The starting design was an antibody Fv of 220 residues, modelled against a largely helical surface of ATP synthase subunit delta from Chlorobium phaeovibrioides.

Target sequence: MSSVIASRRYAYAFLSAAEAGGFLETVTGEMQMVGETLAASRDLQRALASPLINADRKTHLLEEIFAEAVGDKMMLFLRLIAHKKRAGILGGITQEFAALLDEKNGIVNAAVTSATELSDSQQKALSRSLEGYTGKKVRSAMKIDESLIGGLSVKIGDTIFDGSVRHQLQLLREKLVAVEA

Starting design: VH: DVQLQESGPSLVKPSQTLSLTCSVTGDQKEYTRYSWIRKFPGNRLEYMGYVRLDGDTYYNPSLKSRISITRDTSKNQYYLDLNSVTTEDTATYYCANGGLAYWGQGTLVTVSA VL: DIVLTQSPATLSVTPGNSVSLSCRASQSVILLLHWYQQKSHESPRLLIKYIKQSVSGIPSRFSGSGSGTDFTLSINSVETEDFGMYFCQQSFLGLKTFGGGTKLEIK

Here is the predicted structure of the unmutated complex.
């Protein structure tokens, strides 16, 4: 089983349990903090992925970092992940949990790369156009890459849209209408 | 915020059991582990062990034959028992949460005939 | 056991000057290195957690750095209330251990 598939299955199971048990809001913040802690420490990521560190020691490591920062439900989940020898994909689990929440909330993430910095009005216009295209709320992450020809690249999921913002968004709308027909 | 306070005898005779209580009050967030630490004359700190709320324990291997850490969750109290003490067990004893962020005031226990 | 070696054992400083205290671990402690201050007749006070994370209520003149086995606590512009003992502490393996301490005293 690929690590992406395993990460999604663990994230889905935990999200489902949190919804059913009424603790989703609490563990949403805690999952984000776990992900941020992992992203900030390459040494922690390596320790959790290492086959030389057994499940009991990984459990103790997770407890030392998180037991007093998260509640009982989250800590139980972290112990389960370590016990199942999946501590190495914990970063992926946090990412898939966030993605599942965005799907639940109707939020689409767009990676926007532009040749030059977009003005505030340009960013708002892009956001409005992407929301029109997707039919959902859009969260945009901006990056500048001066090597772009034509000014803008937008990535949504696996789909990449290059070129002029106005022209490319018109083409995306035409594709969306054709698919629904 | 959480508050911790140690209580128990300040003088214990050699070969007896040293027994201390940690009383925990304050903040509604429950910590999952509570620890005992001692400081010897000469400023050396030694971690003694912890107990989890579920009753699971960890003990410093150097103390494992003599130490017991227990809890009463209904009273929010945690107990240290150290058997067969000698004068080398004379120290200031602290309780703390599992992450060692909050410490009691400490209680000096002298082991003397 | 992971041994933490602190140096120097005693550090004399004039208030207003800055100092650095060293902690060396016998093996990597990953992220699990913390710093404590203990003044006479007080319990230890957590200053810095996870190598360099600030702790609420601790003056910003205290900071931590390091990685692997070498760690430093820095105090910018030492104040008279800062004099006392400083300990590093690791939690990576089951047994938590403390360094032998550095005494910070007025010059």
């Amino acid at each position: 089983m690929s690590s992406v598939i395993a990460s999604r299955r663990y994230a889905y199971a935990f999200l489902s349990a949190a919804e059913a048990g009424g603790f989703l809001e609490t563990v949403t913040g805690e999952m984000q903090m776990v992900g941020e802690t992992l992203a900030a420490s390459r040494d922690l990521q390596r320790a959790l992925a290492s086959p030389l560190i057994n499940a009991d020691r990984k459990t103790h490591l997770l407890e030392e970092i998180f037991a007093e920062a998260v509640g009982d439900k989250m800590m139980l989940f972290l112990r389960l992940i370590a016990h199942k020898k999946r501590a190495g994909i914990l970063g992926g689990i946090t990412q898939e949990f966030a993605a599942l929440l965005d799907e639940k909330n109707g939020i689409v993430n767009a990676a926007v790369t532009s040749a030059t910095e977009l003005s505030d009005s340009q960013q708002k216009a892009l956001s409005r156009s992407l929301e029109g295209y997707t039919g959902k709320k859009v969260r945009s992450a901006m990056k500048i890459d001066e090597s772009l020809i034509g000014g803008l690249s937008v990535k949504i999921g696996d789909t990449i849209f290059d070129g002029s913002v106005r022209h490319q968004l018109q083409l995306l709308r035409e594709k969306l209408v054709a698919v629904e027909a | 915020d959480v508050q911790l306070q140690e209580s128990g005898p300040s003088l214990v005779k050699p070969s007896q059991t040293l027994s201390l209580t940690c009383s925990v009050t304050g903040d509604q967030k429950e910590y999952t582990r509570y620890s005992w630490i001692r400081k010897f004359p000469g400023n050396r700190l030694e971690y003694m062990g912890y107990v989890r709320l579920d009753g699971d324990t960890y003990y410093n291997p150097s103390l494992k034959s003599r130490i017991s850490i227990t809890r009463d969750t209904s009273k929010n109290q945690y107990y240290l028992d150290l058997n067969s003490v000698t004068t080398e067990d004379t120290a200031t004893y602290y309780c703390a949460n599992g992450g060692l962020a909050y410490w009691g005031q400490g209680t000096l226990v002298t082991v003397s005939a | 056991d992971i041994v933490l070696t602190q140096s120097p054992a005693t550090l004399s400083v004039t208030p207003g000057n800055s100092v650095s205290l060293s902690c060396r671990a016998s093996q990597s402690v990953i992220l699990l290195l913390h710093w404590y201050q203990q003044k006479s007749h007080e319990s230890p006070r957590l200053l810095i957690k996870y190598i360099k994370q600030s702790v609420s209520g601790i003056p910003s003149r205290f900071s931590g750095s390091g990685s692997g086995t070498d760690f430093t606590l820095s105090i910018n512009s030492v104040e008279t209330e800062d004099f006392g003992m400083y300990f590093c502490q690791q939690s990576f393996l089951g047994l938590k251990t403390f360094g032998g301490g550095t005494k910070l005293e007025i010059k």

All structures and binding effects were computed, not measured. Numbering is sequential along each chain. The prefixes H: and L: mark the binder's heavy and light chains, and target residues have no prefix.

The heavy chain faced acidic residues: H:R33 formed a salt bridge with E64 and H:R52 with E63, while H:N97 and the backbone of H:G98 and H:G99 hydrogen-bonded to E68. In the light chain, L:K96 also paired with E64. Nearby, L:I30, L:L32, L:Y50 and L:F92 covered a hydrophobic patch including L44, L61 and I65, and L:L93 rested against R57. Each mutant was made from the best design so far, called the template.

With R to H at position H:52, the Fv was predicted to bind more loosely. Arginine had paired with E63, despite the like charge of R79 nearby. The mutant could not be placed reliably, but a shorter, mostly neutral histidine would probably lose that salt bridge.

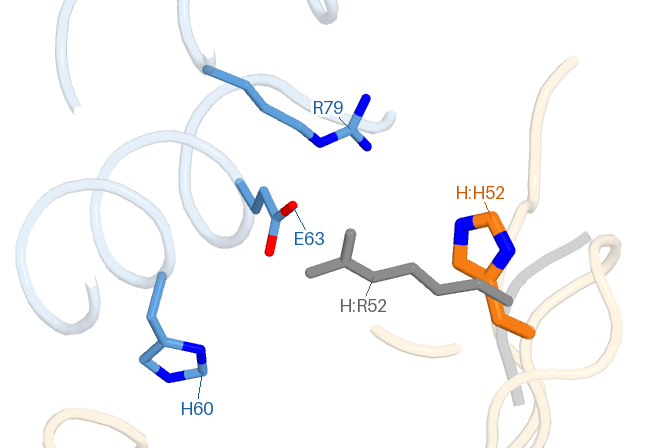
R to H at position H:52 is shown near H60, E63 and R79, with the old side chain gray, the new one orange and target residues blue. Dashes in these pictures mark polar contacts in a single prediction; the text counts only contacts that most of the models share.

The mutant with L to F at position L:93 behaved as an improved binder in the model and became the template. Phenylalanine kept the contact with R57 and added a backbone hydrogen bond to H60, while L:L31 gained contact with L44. A flat ring may lie better against arginine and help settle the loop.

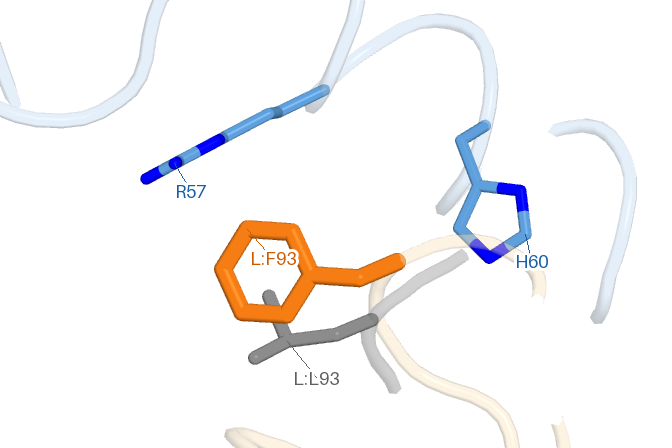
L to F at position L:93 is shown with R57 and H60.

Checked in silico, I to F at position L:30 with F to Y at position L:92 looked like a downgrade. In the template, L:I30 touched A47 and I53, whereas phenylalanine kept only I53. L:F92 had just grazed R57 and H60; tyrosine leaned on R57 and hydrogen-bonded to it, but L:G94 lost its backbone bond to H60. The losses may have outweighed the new bond.

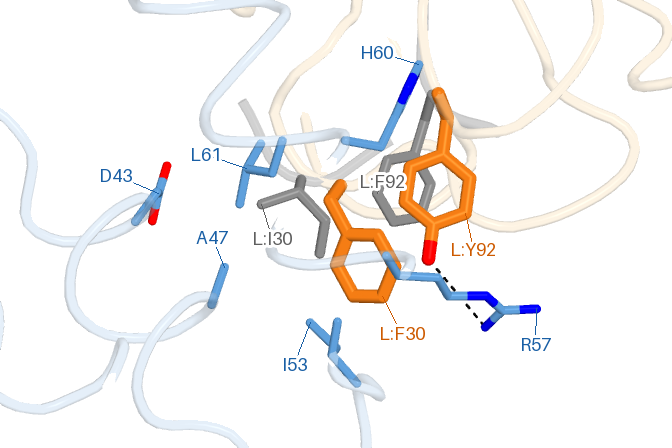
I to F at position L:30 and F to Y at position L:92 are shown with D43, A47, I53, R57, H60 and L61.

Relative to the template, L to F at position L:31 with S to K at position L:91 was predicted to bind far worse. Leucine had touched L44, and serine had sat against E64 with a backbone bond to H60. No dependable pose emerged. Either larger side chain might have crowded the interface, even though lysine's charge would seem to suit E64.

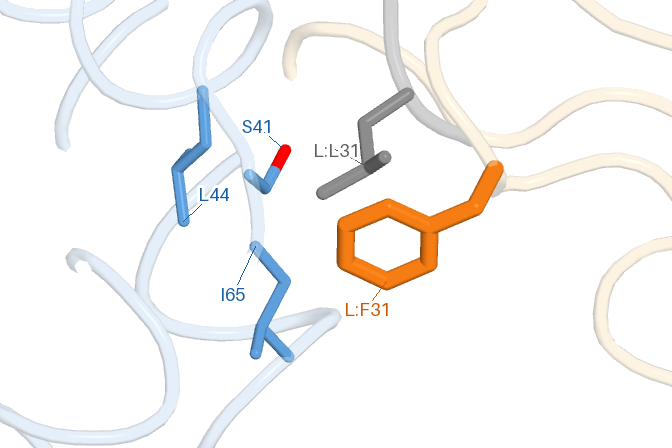
L to F at position L:31 is shown with S41, L44 and I65.

The computed outcome of R to K at position H:33 with F to L at position L:93 was a loss of binding. Arginine had paired with E64, and phenylalanine had met R57 and H60; their replacements' contacts were uncertain. Undoing the earlier gain at L:93 could explain the loss, so lysine's own effect remained unknown.

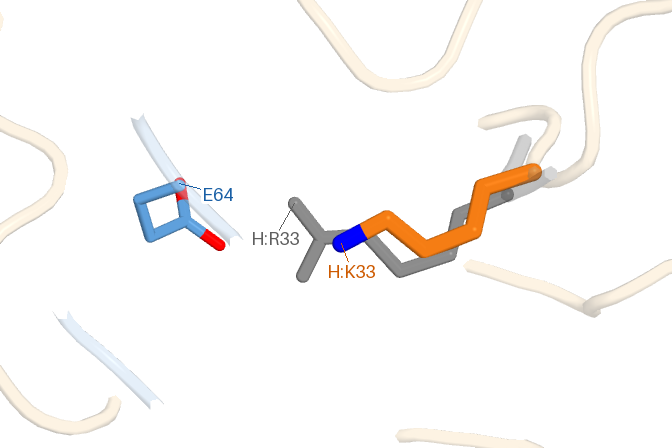
R to K at position H:33 is shown with E64.

With L to R at position L:32, the Fv was predicted to hold the target more loosely. Leucine had lain against L61 and E64. The mutant took a different pose, with arginine hydrogen-bonding to T37 and the backbone of I65. A charge was probably hard to accommodate on the hydrophobic patch.

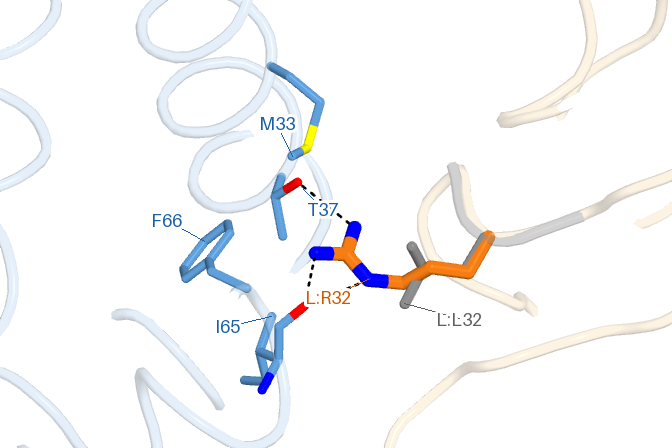
L to R at position L:32 is shown with M33, T37, I65 and F66, the old binder laid onto the new pose.

The mutant with L to M at position L:32 behaved as a severely compromised binder in the model. It had no trustworthy pose to compare with leucine's seat on L61 and E64. Hydrophobicity alone was apparently not enough, and the contacts did not explain so large a loss.

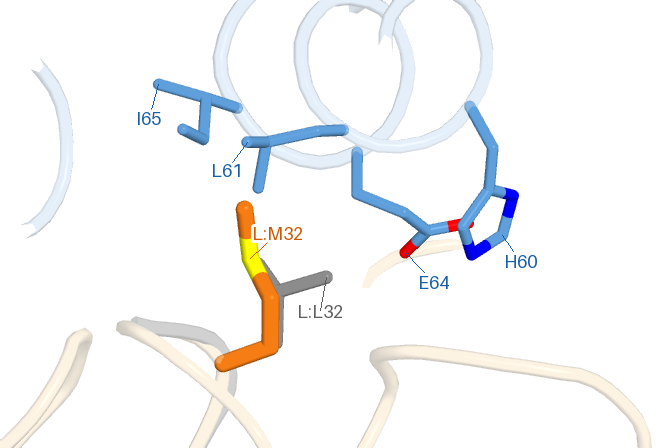
L to M at position L:32 is shown with H60, L61, E64 and I65, the mutant laid onto the earlier design's pose.

Checked computationally, T to S at position H:32 with F to K at position L:93 looked like a step down. Threonine had only brushed A67 and E68, whereas phenylalanine had lain against R57. The mutant's placement was uncertain, but repulsion between lysine and R57 was a plausible contributor.

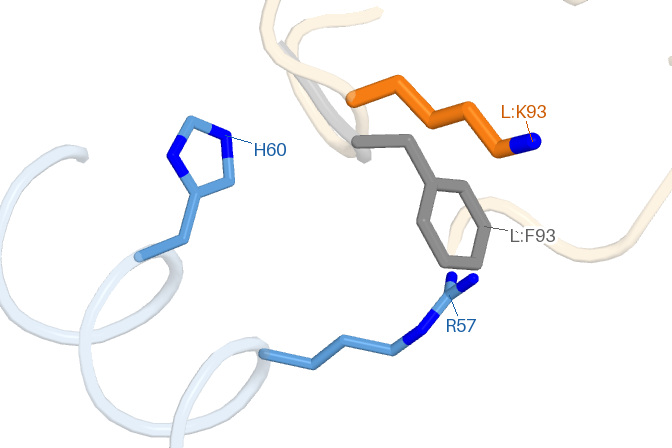
F to K at position L:93 is shown with R57 and H60.

Relative to the template, Y to F at position L:50 with G to R at position L:94 was predicted to bind better, and both mutations were carried forward. Phenylalanine stayed on I65 but lacked tyrosine's hydrogen bond to the E64 backbone. Arginine lay against H60, replacing glycine's backbone bond to it.

Around them, L:I30 gained contact with L44, L:S91 a hydrogen bond to E64, and L:F92 a backbone bond to H60. Meanwhile H:G98 lost its bond to E68 and L:L32 its contact with L61. The gain may have come from this wider resettling and could not be assigned to either mutation.

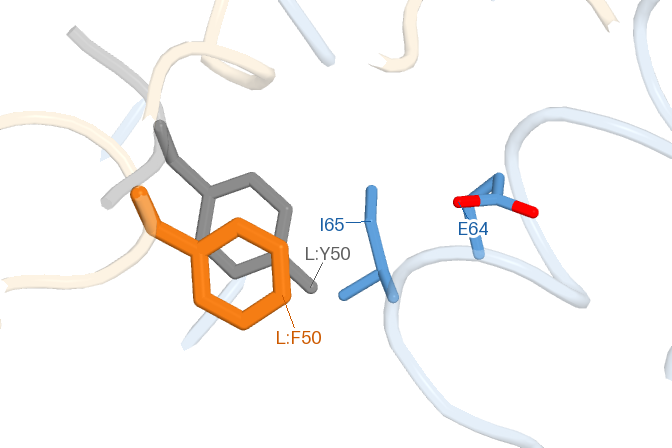
Y to F at position L:50 is shown with E64 and I65.

The predicted outcome of Y to F at position H:31 with F to Y at position L:50 was weaker binding. The ring at H:31 moved from D72, M75 and R79 to E68. Tyrosine at L:50 restored the bond to the E64 backbone, and L:L32 regained L61, but L:I30 lost L44. Either mutation could have been responsible; recovering a hydrogen bond did not guarantee a gain.

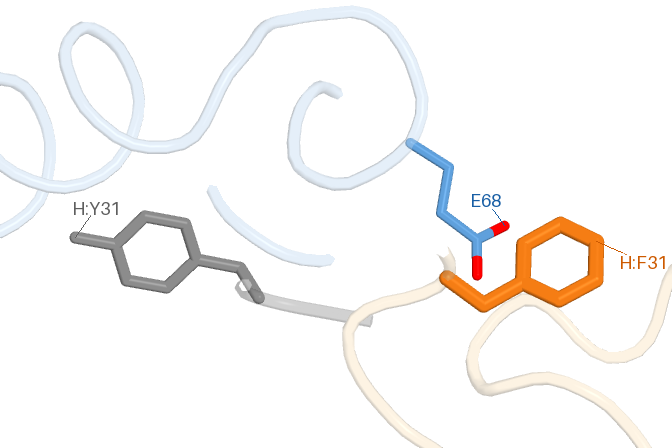
Y to F at position H:31 is shown with E68, the old binder laid onto the new pose.

With G to T at position H:99 and F to D at position L:93, the Fv was predicted to bind more tightly and became the template. Glycine had hardly reached E68, whereas threonine pressed against it and formed a hydrogen bond. Aspartate replaced the ring's contact with R57 by a salt bridge and made a backbone bond to H60. Each gave a charged target residue a polar partner, so both may have helped.

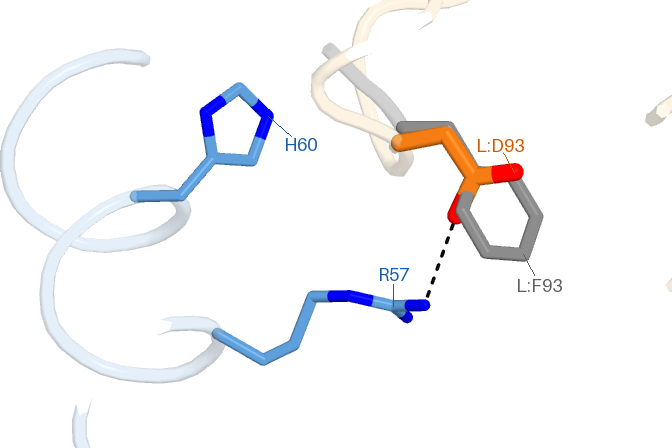
F to D at position L:93 is shown with R57 and H60.

The mutant with L to I at position L:31 and D to V at position L:93 behaved much like the template in the model and was not kept. Isoleucine gave up L44 and only skimmed S41 and I65. Valine kept the backbone bond to H60 but lost the salt bridge, and L:F92 lost its own bond to H60. The contacts did not explain why this cost so little.

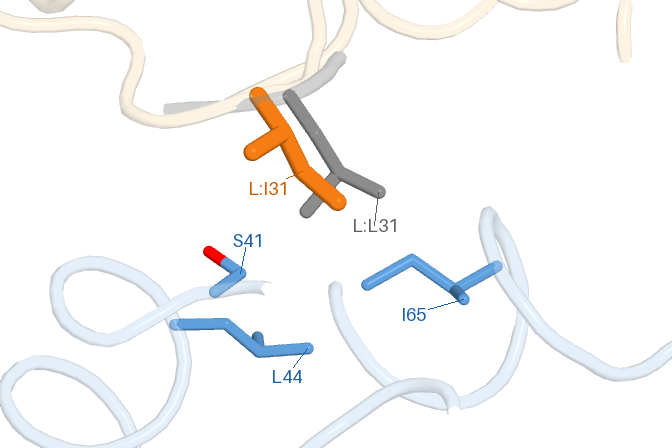
L to I at position L:31 is shown with S41, L44 and I65.

Checked in silico, F to Y at position L:92 looked like a wash, and the template stood. Both rings lay against R57 and L61 with a backbone bond to H60, and tyrosine added a backbone bond to R57. This hinted that L:F30 had caused the earlier paired loss, although the template had since changed.

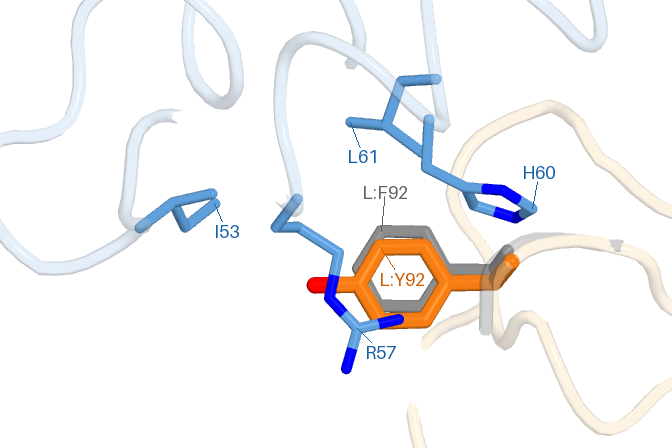
F to Y at position L:92 is shown with I53, R57, H60 and L61.

Relative to the template, R to Y at position H:52 with D to E at position H:54 was expected to bind about the same and was not adopted. Tyrosine replaced the salt bridge to E63 with a hydrogen bond and close packing, while neither acid at H:54 made lasting contact. Tyrosine reaches farther than histidine, which perhaps let it hold E63 while removing the repulsion from R79.

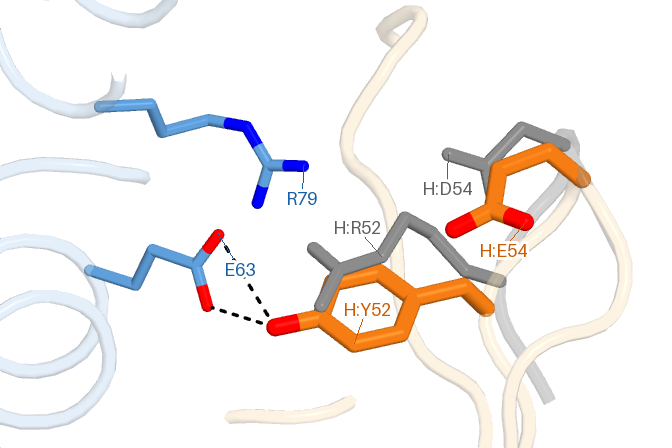
R to Y at position H:52 and D to E at position H:54 are shown with E63 and R79.

The computed outcome of F to V at position L:50 was a loss of binding. The ring had covered E64 and I65, whereas valine scarcely reached I65. It was probably too short to fill that space.

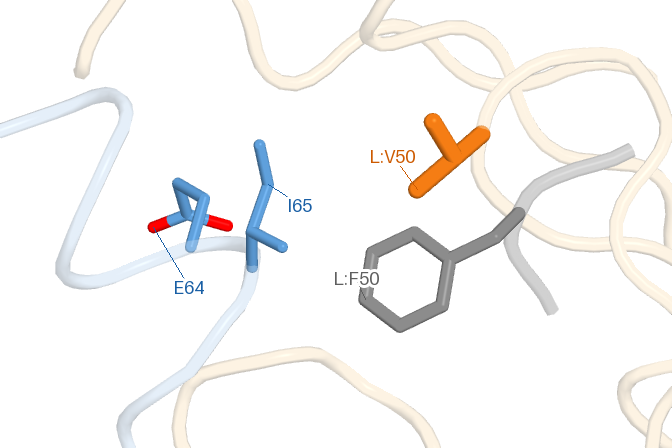
F to V at position L:50 is shown with E64 and I65.

With L to F at position L:32, the Fv was predicted to bind much like the template, so leucine stayed. Phenylalanine extended the contact from L61 to E64 and I65, and H:T99 gained contact with E64, but L:F92 lost its backbone bond to H60. These changes may have cancelled out.

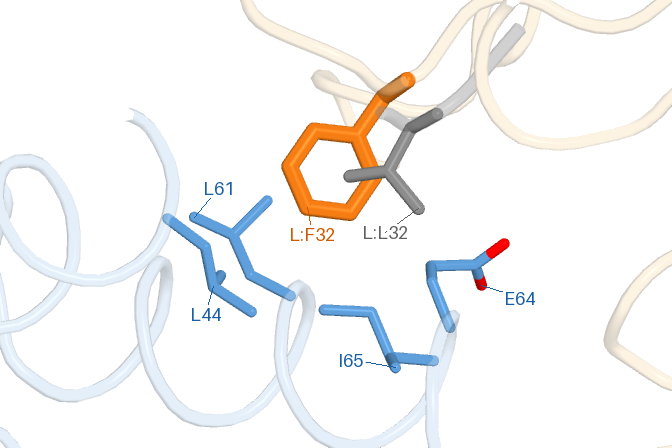
L to F at position L:32 is shown with L44, L61, E64 and I65.

The best design overall carried G to T at position H:99, Y to F at position L:50, L to D at position L:93 and G to R at position L:94. It was predicted to bind far better than the start, with moderate confidence in the modelled interface.

Final design: VH: DVQLQESGPSLVKPSQTLSLTCSVTGDQKEYTRYSWIRKFPGNRLEYMGYVRLDGDTYYNPSLKSRISITRDTSKNQYYLDLNSVTTEDTATYYCANGTLAYWGQGTLVTVSA VL: DIVLTQSPATLSVTPGNSVSLSCRASQSVILLLHWYQQKSHESPRLLIKFIKQSVSGIPSRFSGSGSGTDFTLSINSVETEDFGMYFCQQSFDRLKTFGGGTKLEIK

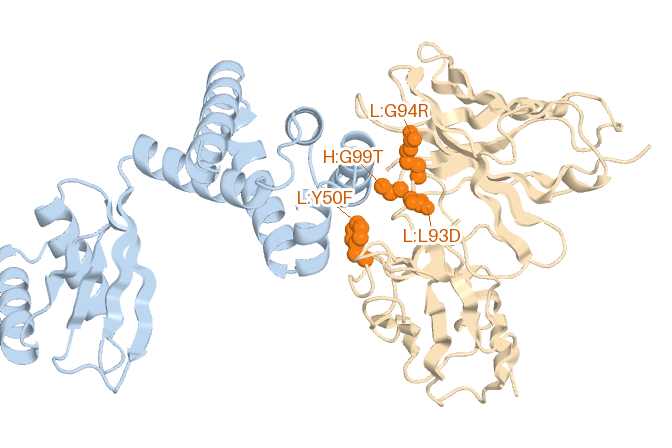
The final complex is shown with the target pale blue, the binder pale orange and the side chains that differ from the start as orange spheres.

The predictions favored a binder that met the target's acidic residues with charged or hydrogen-bonding partners: H:R33 and L:K96 at E64, H:N97 and H:T99 at E68, and a long side chain at H:52, arginine or apparently tyrosine, at E63. Over L61 and I65, they favored a ring at L:50, leucine or phenylalanine at L:32, and phenylalanine or tyrosine at L:92. The best design also kept L:S91 small, held H60 through that loop's backbone and L:R94, and paired L:D93 with R57, although that salt bridge seemed dispensable.

The predictions argued against histidine at H:52, arginine or methionine at L:32, and valine at L:50. Lysine at L:91 or L:93 and phenylalanine at L:30, L:31 or H:31 were also suspect, though each appeared only alongside another mutation.